Substitutions in a nanobody against the TonB C-terminal region

The target is the C-terminal region of TonB from Flavobacterium segetis: MTTELKKLFFPTYLHPEYPGGKKEFYTYLADTFKAPTNIKGQVIISFFVETDGTLNDFKIIKSINKEIDLAVIKVLVNALRWTPGQIDGVITRAKYTLPLTFQ

The starting nanobody, numbered sequentially along the chain like the target, is: QVQLAESGGGLVQPGGSLRLSCSASGGPDFFLRMGWYRQAPGKQRELVASISSNRYGNTNYADSVKGRFTISRDNVEKRVYLEMNNLKPEDTAVYYCNARFLEDEYWGQGTQVTVSS

The predicted pose of the binder on its target:
């Protein structure tokens, strides 16, 4: 089966990711985000990784409170460029959903 | 409640320059995007320029102003600026400050820019 035929039937999807992968991303979050000590719960934020690696279209899926939500978004807007997602080698904007649990 | 205050409009001769300023009071500590729209008599409101609050400061310009207008921001004070150079009569319009955070969008009252001999 030729490479062109394989692309028609078996598309390859690459997820967007932070430079250095999940380990570097969560290190960045831990180093940058200073949560109050009594905050418990979960924030879930979705966003798109654009083709230039910047983040856009933030949505709050699950909230703890406005202060935490704002703080998480502020950390995300200051992140390094992500590696964008791809479909069959074509760079494509892609959605990313981020759950953050505070214990 | 969010209020956007524009300043810097006025009357200028063709080829002249103006600097618009907009500051926000109230609302979130920062906006995800701020920018300028304009509306000339008998025309629809159009994007002039916008700038993201991300660390790269991504900008977007209308084709008609590229190379002549420059948008910049001060995220600490929730301010956005529009440097307008080489102004032309077709730039005559009311210029509106715009700010966005998540699904919310805010508008200023507008400032008149008139380019005429």
């Amino acid at each position: 089966m030729t490479t062109e035929l394989k692309k028609l039937f078996f598309p390859t999807y690459l997820h967007p990711e932070y430079p250095g992968g999940k380990k570097e991303f969560y290190t960045y979050l831990a180093d940058t985000f200073k949560a109050p000590t009594n905050i418990k719960g979960q924030v879930i934020i979705s966003f798109f990784v654009e083709t230039d690696g910047t983040l856009n279209d933030f949505k709050i899926i699950k909230s703890i409170n406005k202060e935490i939500d704002l703080a998480v978004i502020k950390v995300l807007v200051n992140a390094l460029r992500w590696t964008p997602g791809q479909i069959d080698g074509v760079i494509t904007r892609a959605k990313y959903t981020l759950p953050l649990t505070f214990q | 409640q969010v209020q956007l205050a524009e300043s810097g409009g006025g009357l200028v001769q063709p080829g002249g320059s103006l600097r618009l300023s907009c500051s926000a009071s109230g609302g979130p500590d920062f906006f995800l995007r701020m920018g300028w729209y304009r509306q000339a008599p008998g025309k629809q409101r159009e994007l002039v320029a916008s700038i993201s609050s991300n660390r790269y400061g991504n900008t977007n310009y209308a084709d008609s102003v590229k190379g002549r207008f420059t948008i910049s921001r001060d995220n600490v004070e929730k301010r956005v600026y529009l440097e307008m150079n080489n102004l032309k009569p077709e730039d005559t319009a009311v210029y509106y400050c715009n700010a966005r955070f998540l699904e919310d969008e805010y508008w200023g009252q507008g400032t008149q820019v008139t380019v005429s001999s």

All structures and outcomes here are computed predictions, and none has been checked by experiment.

The first candidate combines N54T and R55E in CDR2 with L102P in CDR3, and predicted affinity decreases sharply. In the starting design, our first reference, the binder's Asn54 rests on the target's Val77. Arg55 hydrogen-bonds to the backbone of target Val77 and Asn78 and lies against Asn78 and Leu80, while Leu102 covers target Phe58 and Ile73. The candidate has no reliable pose. A reversed charge or a backbone-constraining proline could each be disruptive, but their effects cannot be separated.

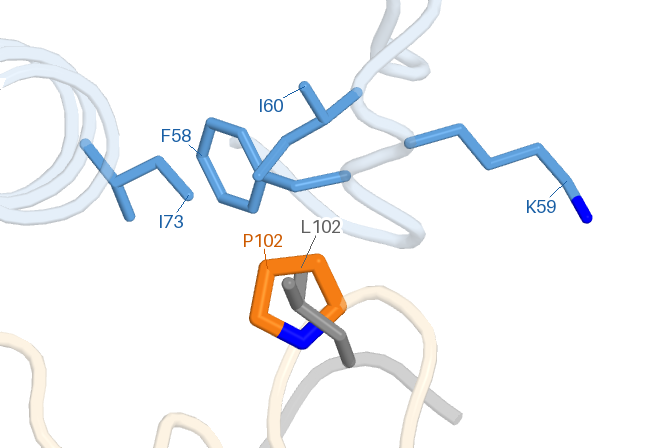
L102P beside target Phe58, Lys59, Ile60 and Ile73, with the old side chain in gray, the new one in orange and target residues in blue. In every panel, a dashed line is a polar contact in that particular model; a bond that most other predictions lack is treated as absent in the text.

With Y56W alone, the nanobody is expected to be a much weaker binder. Its CDR2 residue Tyr56 lies against the target's Leu80 and Arg81 and hydrogen-bonds to the Arg81 backbone. With tryptophan, no dependable complex emerges. The residue is still aromatic, so this target loop may need tyrosine's particular shape and hydroxyl group.

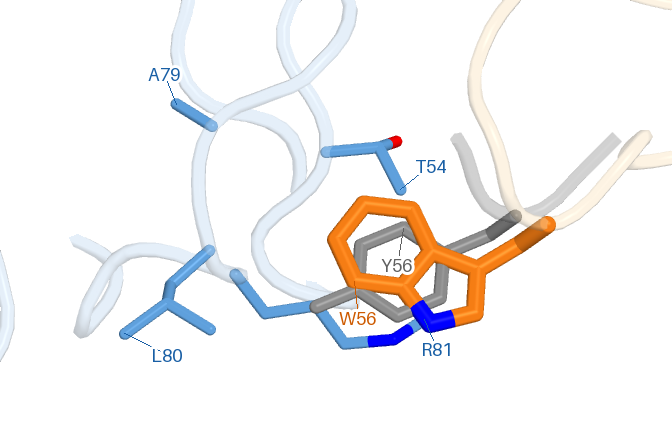
Y56W with target Thr54, Ala79, Leu80 and Arg81.

Next comes L102W, and the modelled interface deteriorates badly. Leucine gives CDR3 a compact hydrophobic contact with target Phe58 and Ile73, whereas the tryptophan version cannot be placed with confidence. The site probably depends on a close fit, which a larger greasy side chain does not guarantee.

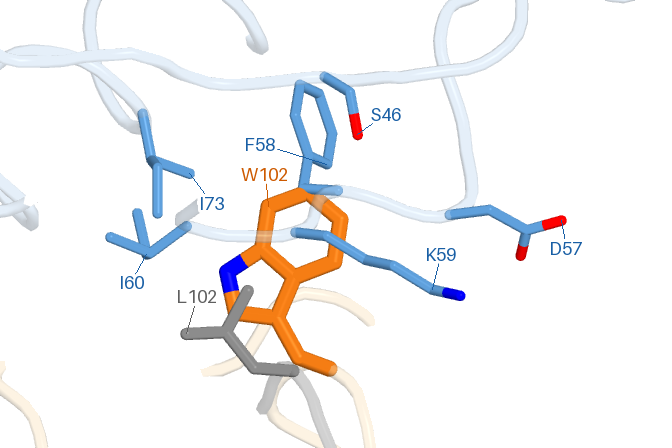
L102W laid onto the reference pose, near target Phe58, Ile60 and Ile73.

Pairing F30Y in CDR1 with S53L in CDR2 brings a large decrease in predicted affinity. In the reference, the binder's Phe30 sits on Ile73 and Lys74 of a target helix, and Ser53 only grazes Val77. The candidate's pose is uncertain. An added hydroxyl may suit that hydrophobic surface poorly, or branched leucine may crowd its neighbours, but neither substitution is tested alone.

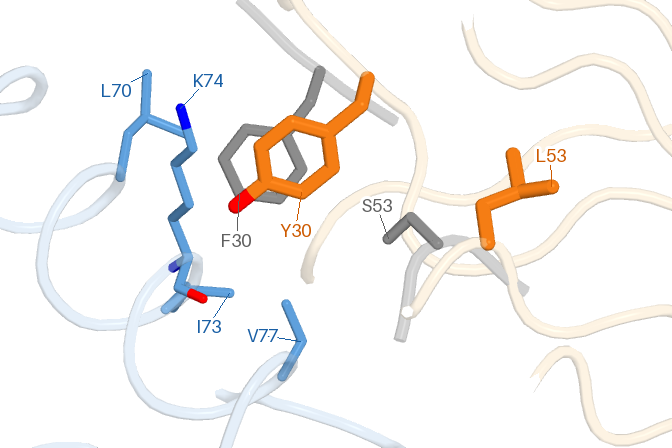
F30Y and S53L with target Leu70, Ile73, Lys74 and Val77.

The CDR3 substitution F101V is expected to make a stronger binder. Phe101 leaned on the target's Leu70, which valine hardly reaches, but other binder residues gain: Phe30 now meets Leu70, and Leu102 extends to target Ile60 and Leu70. Removing the ring seems to let these neighbours settle more fully onto the hydrophobic patch. This candidate becomes the reference.

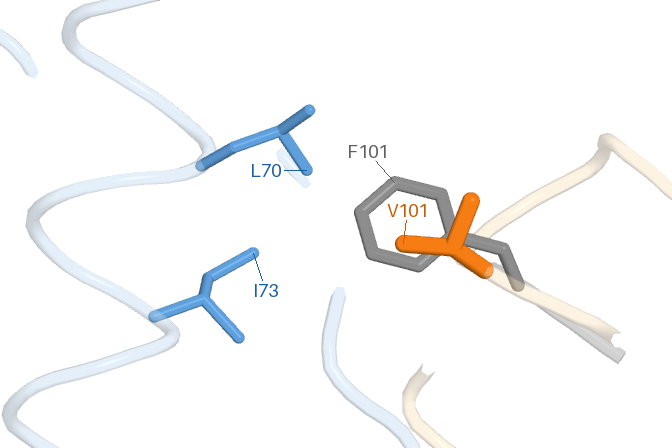
F101V with target Leu70 and Ile73.

Under S53M, the modelled interface deteriorates. Serine's light touch on target Val77 gives way to a methionine with no lasting contact, and the binder's Arg55 loses its packing against target Leu80. The long, flexible side chain apparently finds nowhere to rest and may unsettle CDR2.

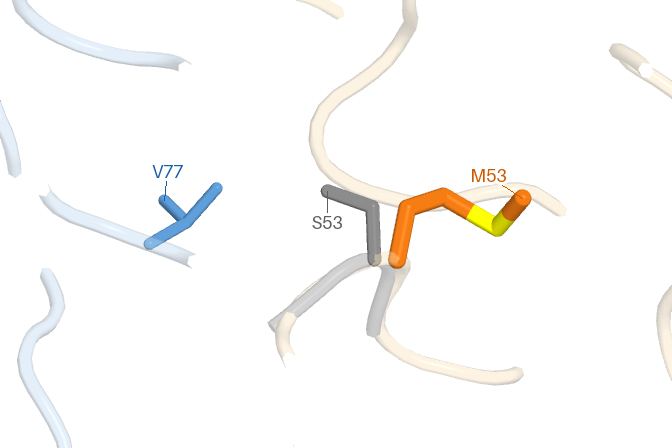
S53M with target Val77.

R55W together with L102M makes predicted affinity fall steeply. Both positions are heavily engaged in the reference: Arg55 ties CDR2 to the target backbone at Val77 and Asn78, and Leu102 spans target Phe58, Ile60, Leu70 and Ile73. No trustworthy pose remains. Backbone hydrogen bonds could in principle survive a new side chain, but tryptophan may distort the loop, and methionine may lack the shape leucine supplies.

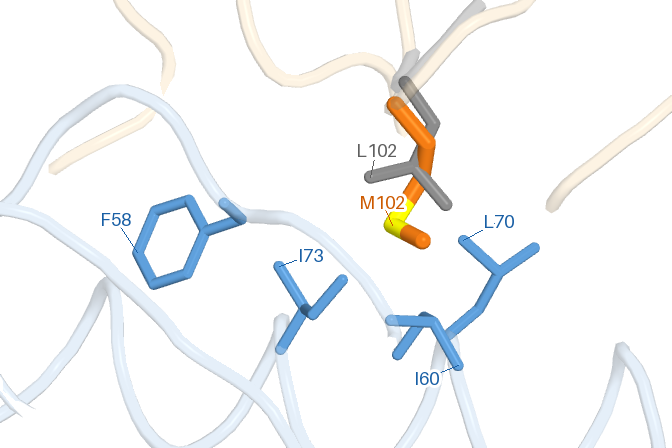
L102M with target Phe58, Ile60, Leu70 and Ile73.

The next candidate carries D29N, V101I and D104E, and the modelled interface improves. Binder residue 29 brushes target Lys74 both before and after. Isoleucine at 101 packs against target Leu70, which valine scarcely reached, and Glu104 keeps the salt bridge that aspartate made with target Lys66. Isoleucine plausibly fills the gap without phenylalanine's bulk, though the gain belongs to the set as a whole. All three substitutions enter the reference.

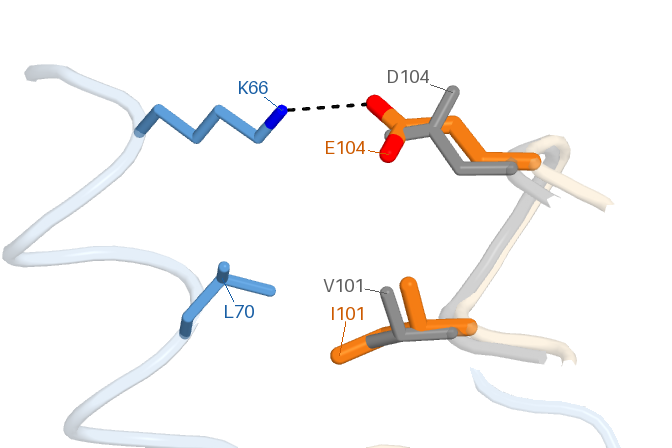
D104E and V101I with target Lys66 and Leu70.

Combining F30L, R55Q and Y56H gives what is expected to be a far weaker binder. These replace Phe30, which covers target Leu70, Ile73 and Lys74, and the Arg55 and Tyr56 pair that grips the target from Val77 to Arg81. The complex can no longer be modelled convincingly. Each new side chain is smaller, so lost surface is a possible cause.

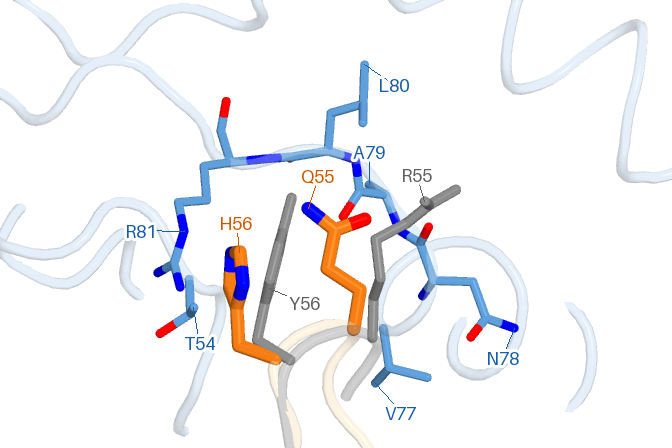
R55Q and Y56H laid onto the reference pose, near target Val77, Asn78, Leu80 and Arg81.

For N29D, Y56S and L102Y together, predicted affinity again decreases greatly. The binder's Asn29 is marginal, just brushing target Lys74, but Tyr56 holds target Leu80 and Arg81, and Leu102 fills the patch around target Phe58. The candidate finds no clear pose. Removing the ring at 56 and adding one at 102 are the likelier causes, since both positions have already proved sensitive to single substitutions.

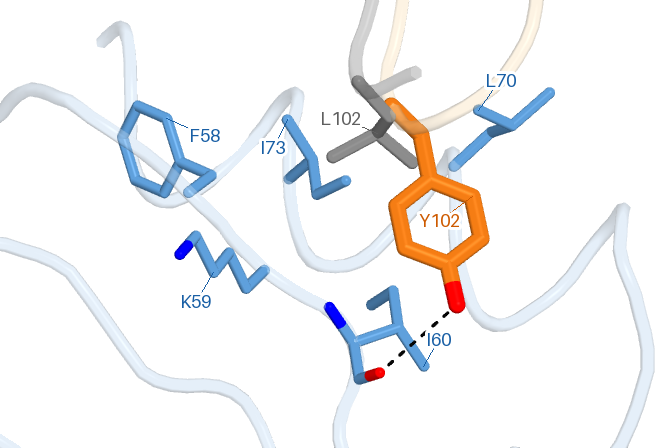
L102Y with target Phe58, Ile60, Leu70 and Ile73.

Y56L with N58G, both in CDR2, makes the modelled interface deteriorate severely. Leucine still touches target Arg81 but gives up tyrosine's backbone hydrogen bond and its contact with Leu80. Glycine loses the hydrogen bond from the binder's Asn58 to the target's Asp52. Elsewhere, binder Asn54 leaves target Val77, and Leu102 leaves target Leu70. Hydrophobic contact alone seems a poor replacement for the polar links here.

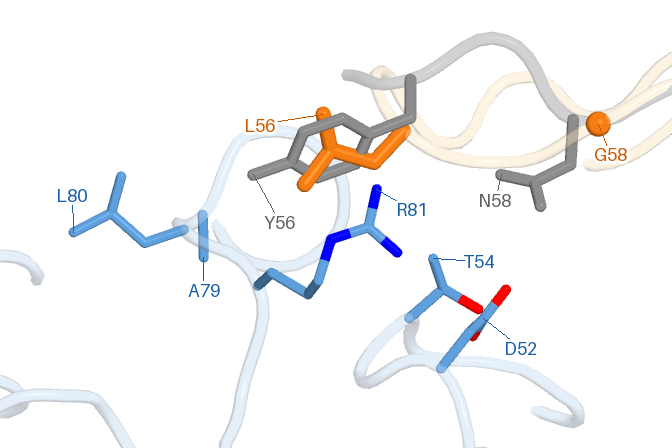
Y56L and N58G with target Asp52, Thr54, Leu80 and Arg81.

On its own, N58Y causes a large drop in predicted affinity. Tyrosine only skims target Asp52, where asparagine made a hydrogen bond, and the binder's Tyr56 comes away from target Leu80. A short amide probably meets the carboxylate at the right distance, while a ring cannot and may also displace its neighbour.

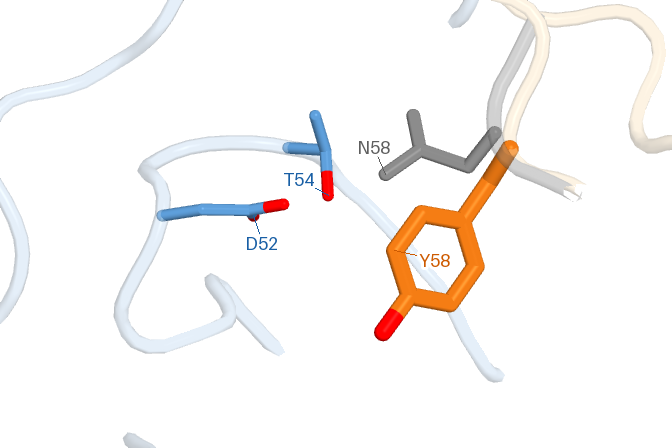
N58Y with target Asp52 and Thr54.

N58G by itself is expected to give a weaker binder. The link to target Asp52 disappears, and the binder's Asn54 trades its packing on target Val77 for a hydrogen bond to the target's Leu55 backbone, which apparently does not compensate. The loss is milder than when Y56L accompanied it, suggesting that Tyr56 matters in its own right.

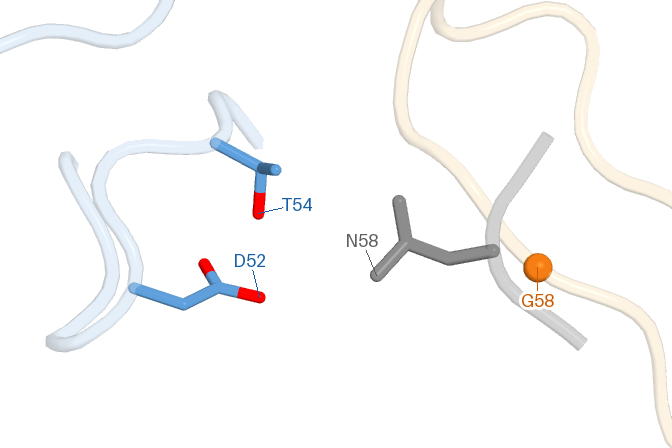
N58G with target Asp52 and Thr54.

When F30Y, S52R and Y56N are combined, the modelled interface deteriorates markedly. The nanobody shifts on the target. Tyr30 leaves phenylalanine's place on target Leu70, Ile73 and Lys74 for Thr54, Val77 and a hydrogen bond to the Leu55 backbone. Arg52 forms a salt bridge with target Asp57, where serine had no regular partner. Asn56, however, holds nothing steadily, binder Asn54 loses target Val77, and Arg55 loses its bond to target Asn78. The new contacts seem not to repay the loss of the original CDR2 grip.

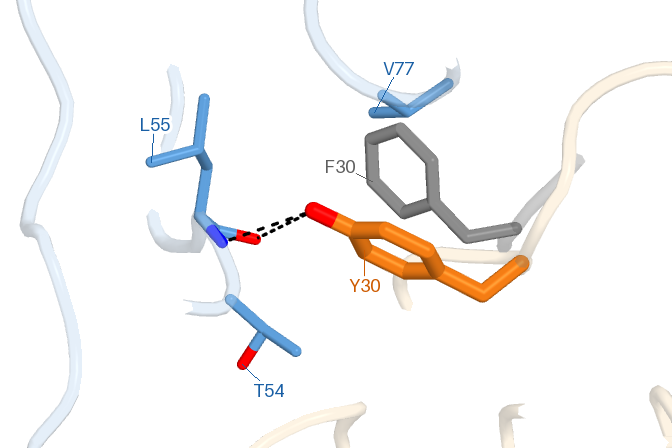
F30Y with the old binder laid onto the new pose, near target Thr54, Leu55 and Val77.

Predicted affinity decreases with N29D, R33N and N58I. Binder residue 29 loses its faint contact with target Lys74, and residue 33 has no consistent target contact in either form. Ile58 rests on the target's Thr54 but cannot make asparagine's hydrogen bond to Asp52. That missing bond is a reasonable suspect, given the other results at binder position 58.

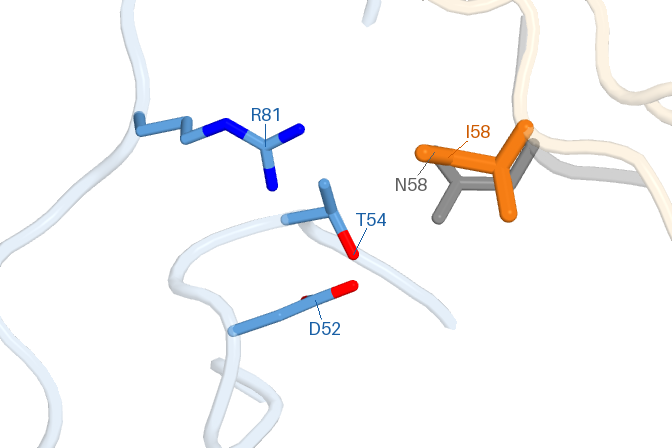
N58I with target Asp52, Thr54 and Arg81.

With N29D and S53Y, predicted affinity increases. Aspartate at 29 brushes target Lys74 just as asparagine did. Tyr53 lies across target Lys74 and Val77, where serine scarcely touched Val77, and the binder's Leu32 now reaches Val77 too. A flat ring may cover this helix surface in a way that methionine, and perhaps leucine, cannot. The contacts point to tyrosine, although it is not tested alone. Both substitutions are carried into the reference.

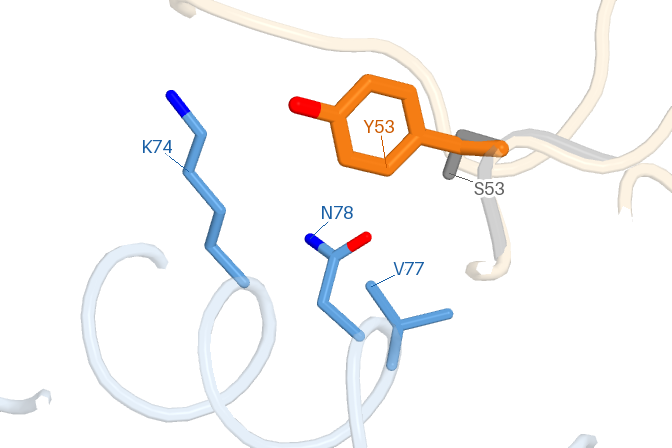
S53Y with target Lys74, Val77 and Asn78.

A candidate with L32F, Y53A and Y56F is expected to be a considerably weaker binder. In CDR1, Phe32 keeps leucine's contacts with target Phe58 and Val77 but exchanges Ile73 for the target's Asn56. Ala53 loses target Lys74 and hardly meets Val77. Phe56 stays on target Thr54 and Arg81 without the backbone hydrogen bond, and both it and Arg55 lose target Leu80. This fits a role for both tyrosines, though the three effects are mixed.

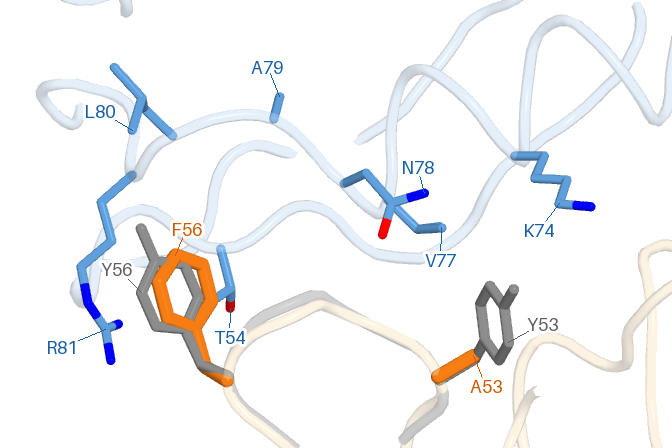
Y56F and Y53A with target Thr54, Lys74, Val77, Leu80 and Arg81.

Y53R, L102F and E104M together produce a steep decrease in predicted affinity. In the reference, Tyr53 covers target Lys74 and Val77, Leu102 sits on target Phe58, Ile60 and Ile73, and Glu104 pairs with target Lys66. The candidate has no credible pose. Arginine would bring positive charge near Lys74, phenylalanine may fit the leucine site poorly, and methionine cannot form the salt bridge, so any of them could contribute.

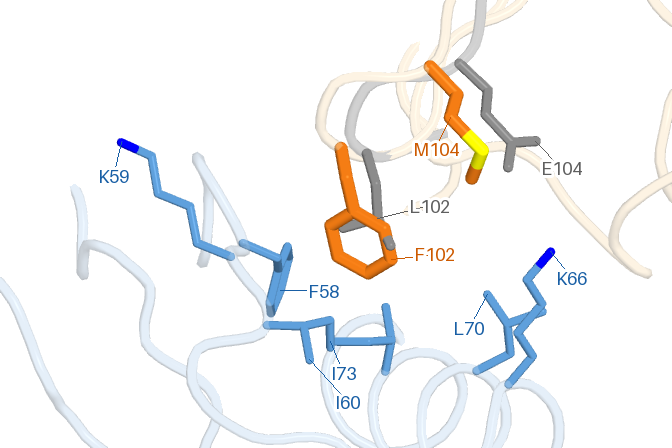
L102F and E104M with target Phe58, Ile60, Lys66, Leu70 and Ile73.

The best design overall is the reference formed by N29D and S53Y: QVQLAESGGGLVQPGGSLRLSCSASGGPDFFLRMGWYRQAPGKQRELVASISYNRYGNTNYADSVKGRFTISRDNVEKRVYLEMNNLKPEDTAVYYCNARILEEEYWGQGTQVTVSS

Since residue 29 has returned to aspartate, it differs from the start by S53Y, F101I and D104E. Its interface is modelled with confidence, and it is expected to be a much stronger binder than the starting nanobody.

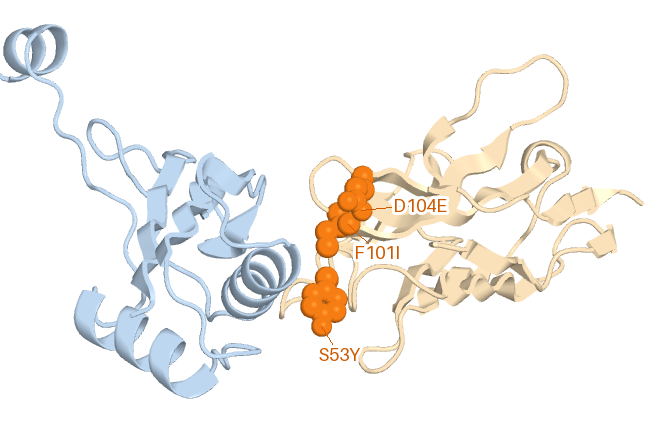
The whole final complex, with the target in pale blue, the binder in pale orange and side chains that differ from the start as orange spheres.

The predictions favor a binder that closely covers the target's hydrophobic patch of Phe58, Ile60, Leu70, Ile73 and Val77. That means keeping Phe30, Leu32 and Leu102, with a branched aliphatic residue at 101 and tyrosine at 53 over target Lys74 and Val77. They also favor polar anchors around the patch: Arg55 on the target backbone at Val77 and Asn78, Tyr56 on that of Arg81, Asn58 facing target Asp52, and an acidic residue at 104 facing target Lys66. Binder position 29 appears to accept either aspartate or asparagine.

The changes to avoid, on these predictions, are tryptophan and probably other rings at binder position 102, methionine at 53, and replacing Tyr56 or Asn58. Phe30 and Arg55 also look worth preserving, though they were only changed alongside other residues. Added bulk or a new contact seems to help only when the existing CDR2 hydrogen bonds stay in place.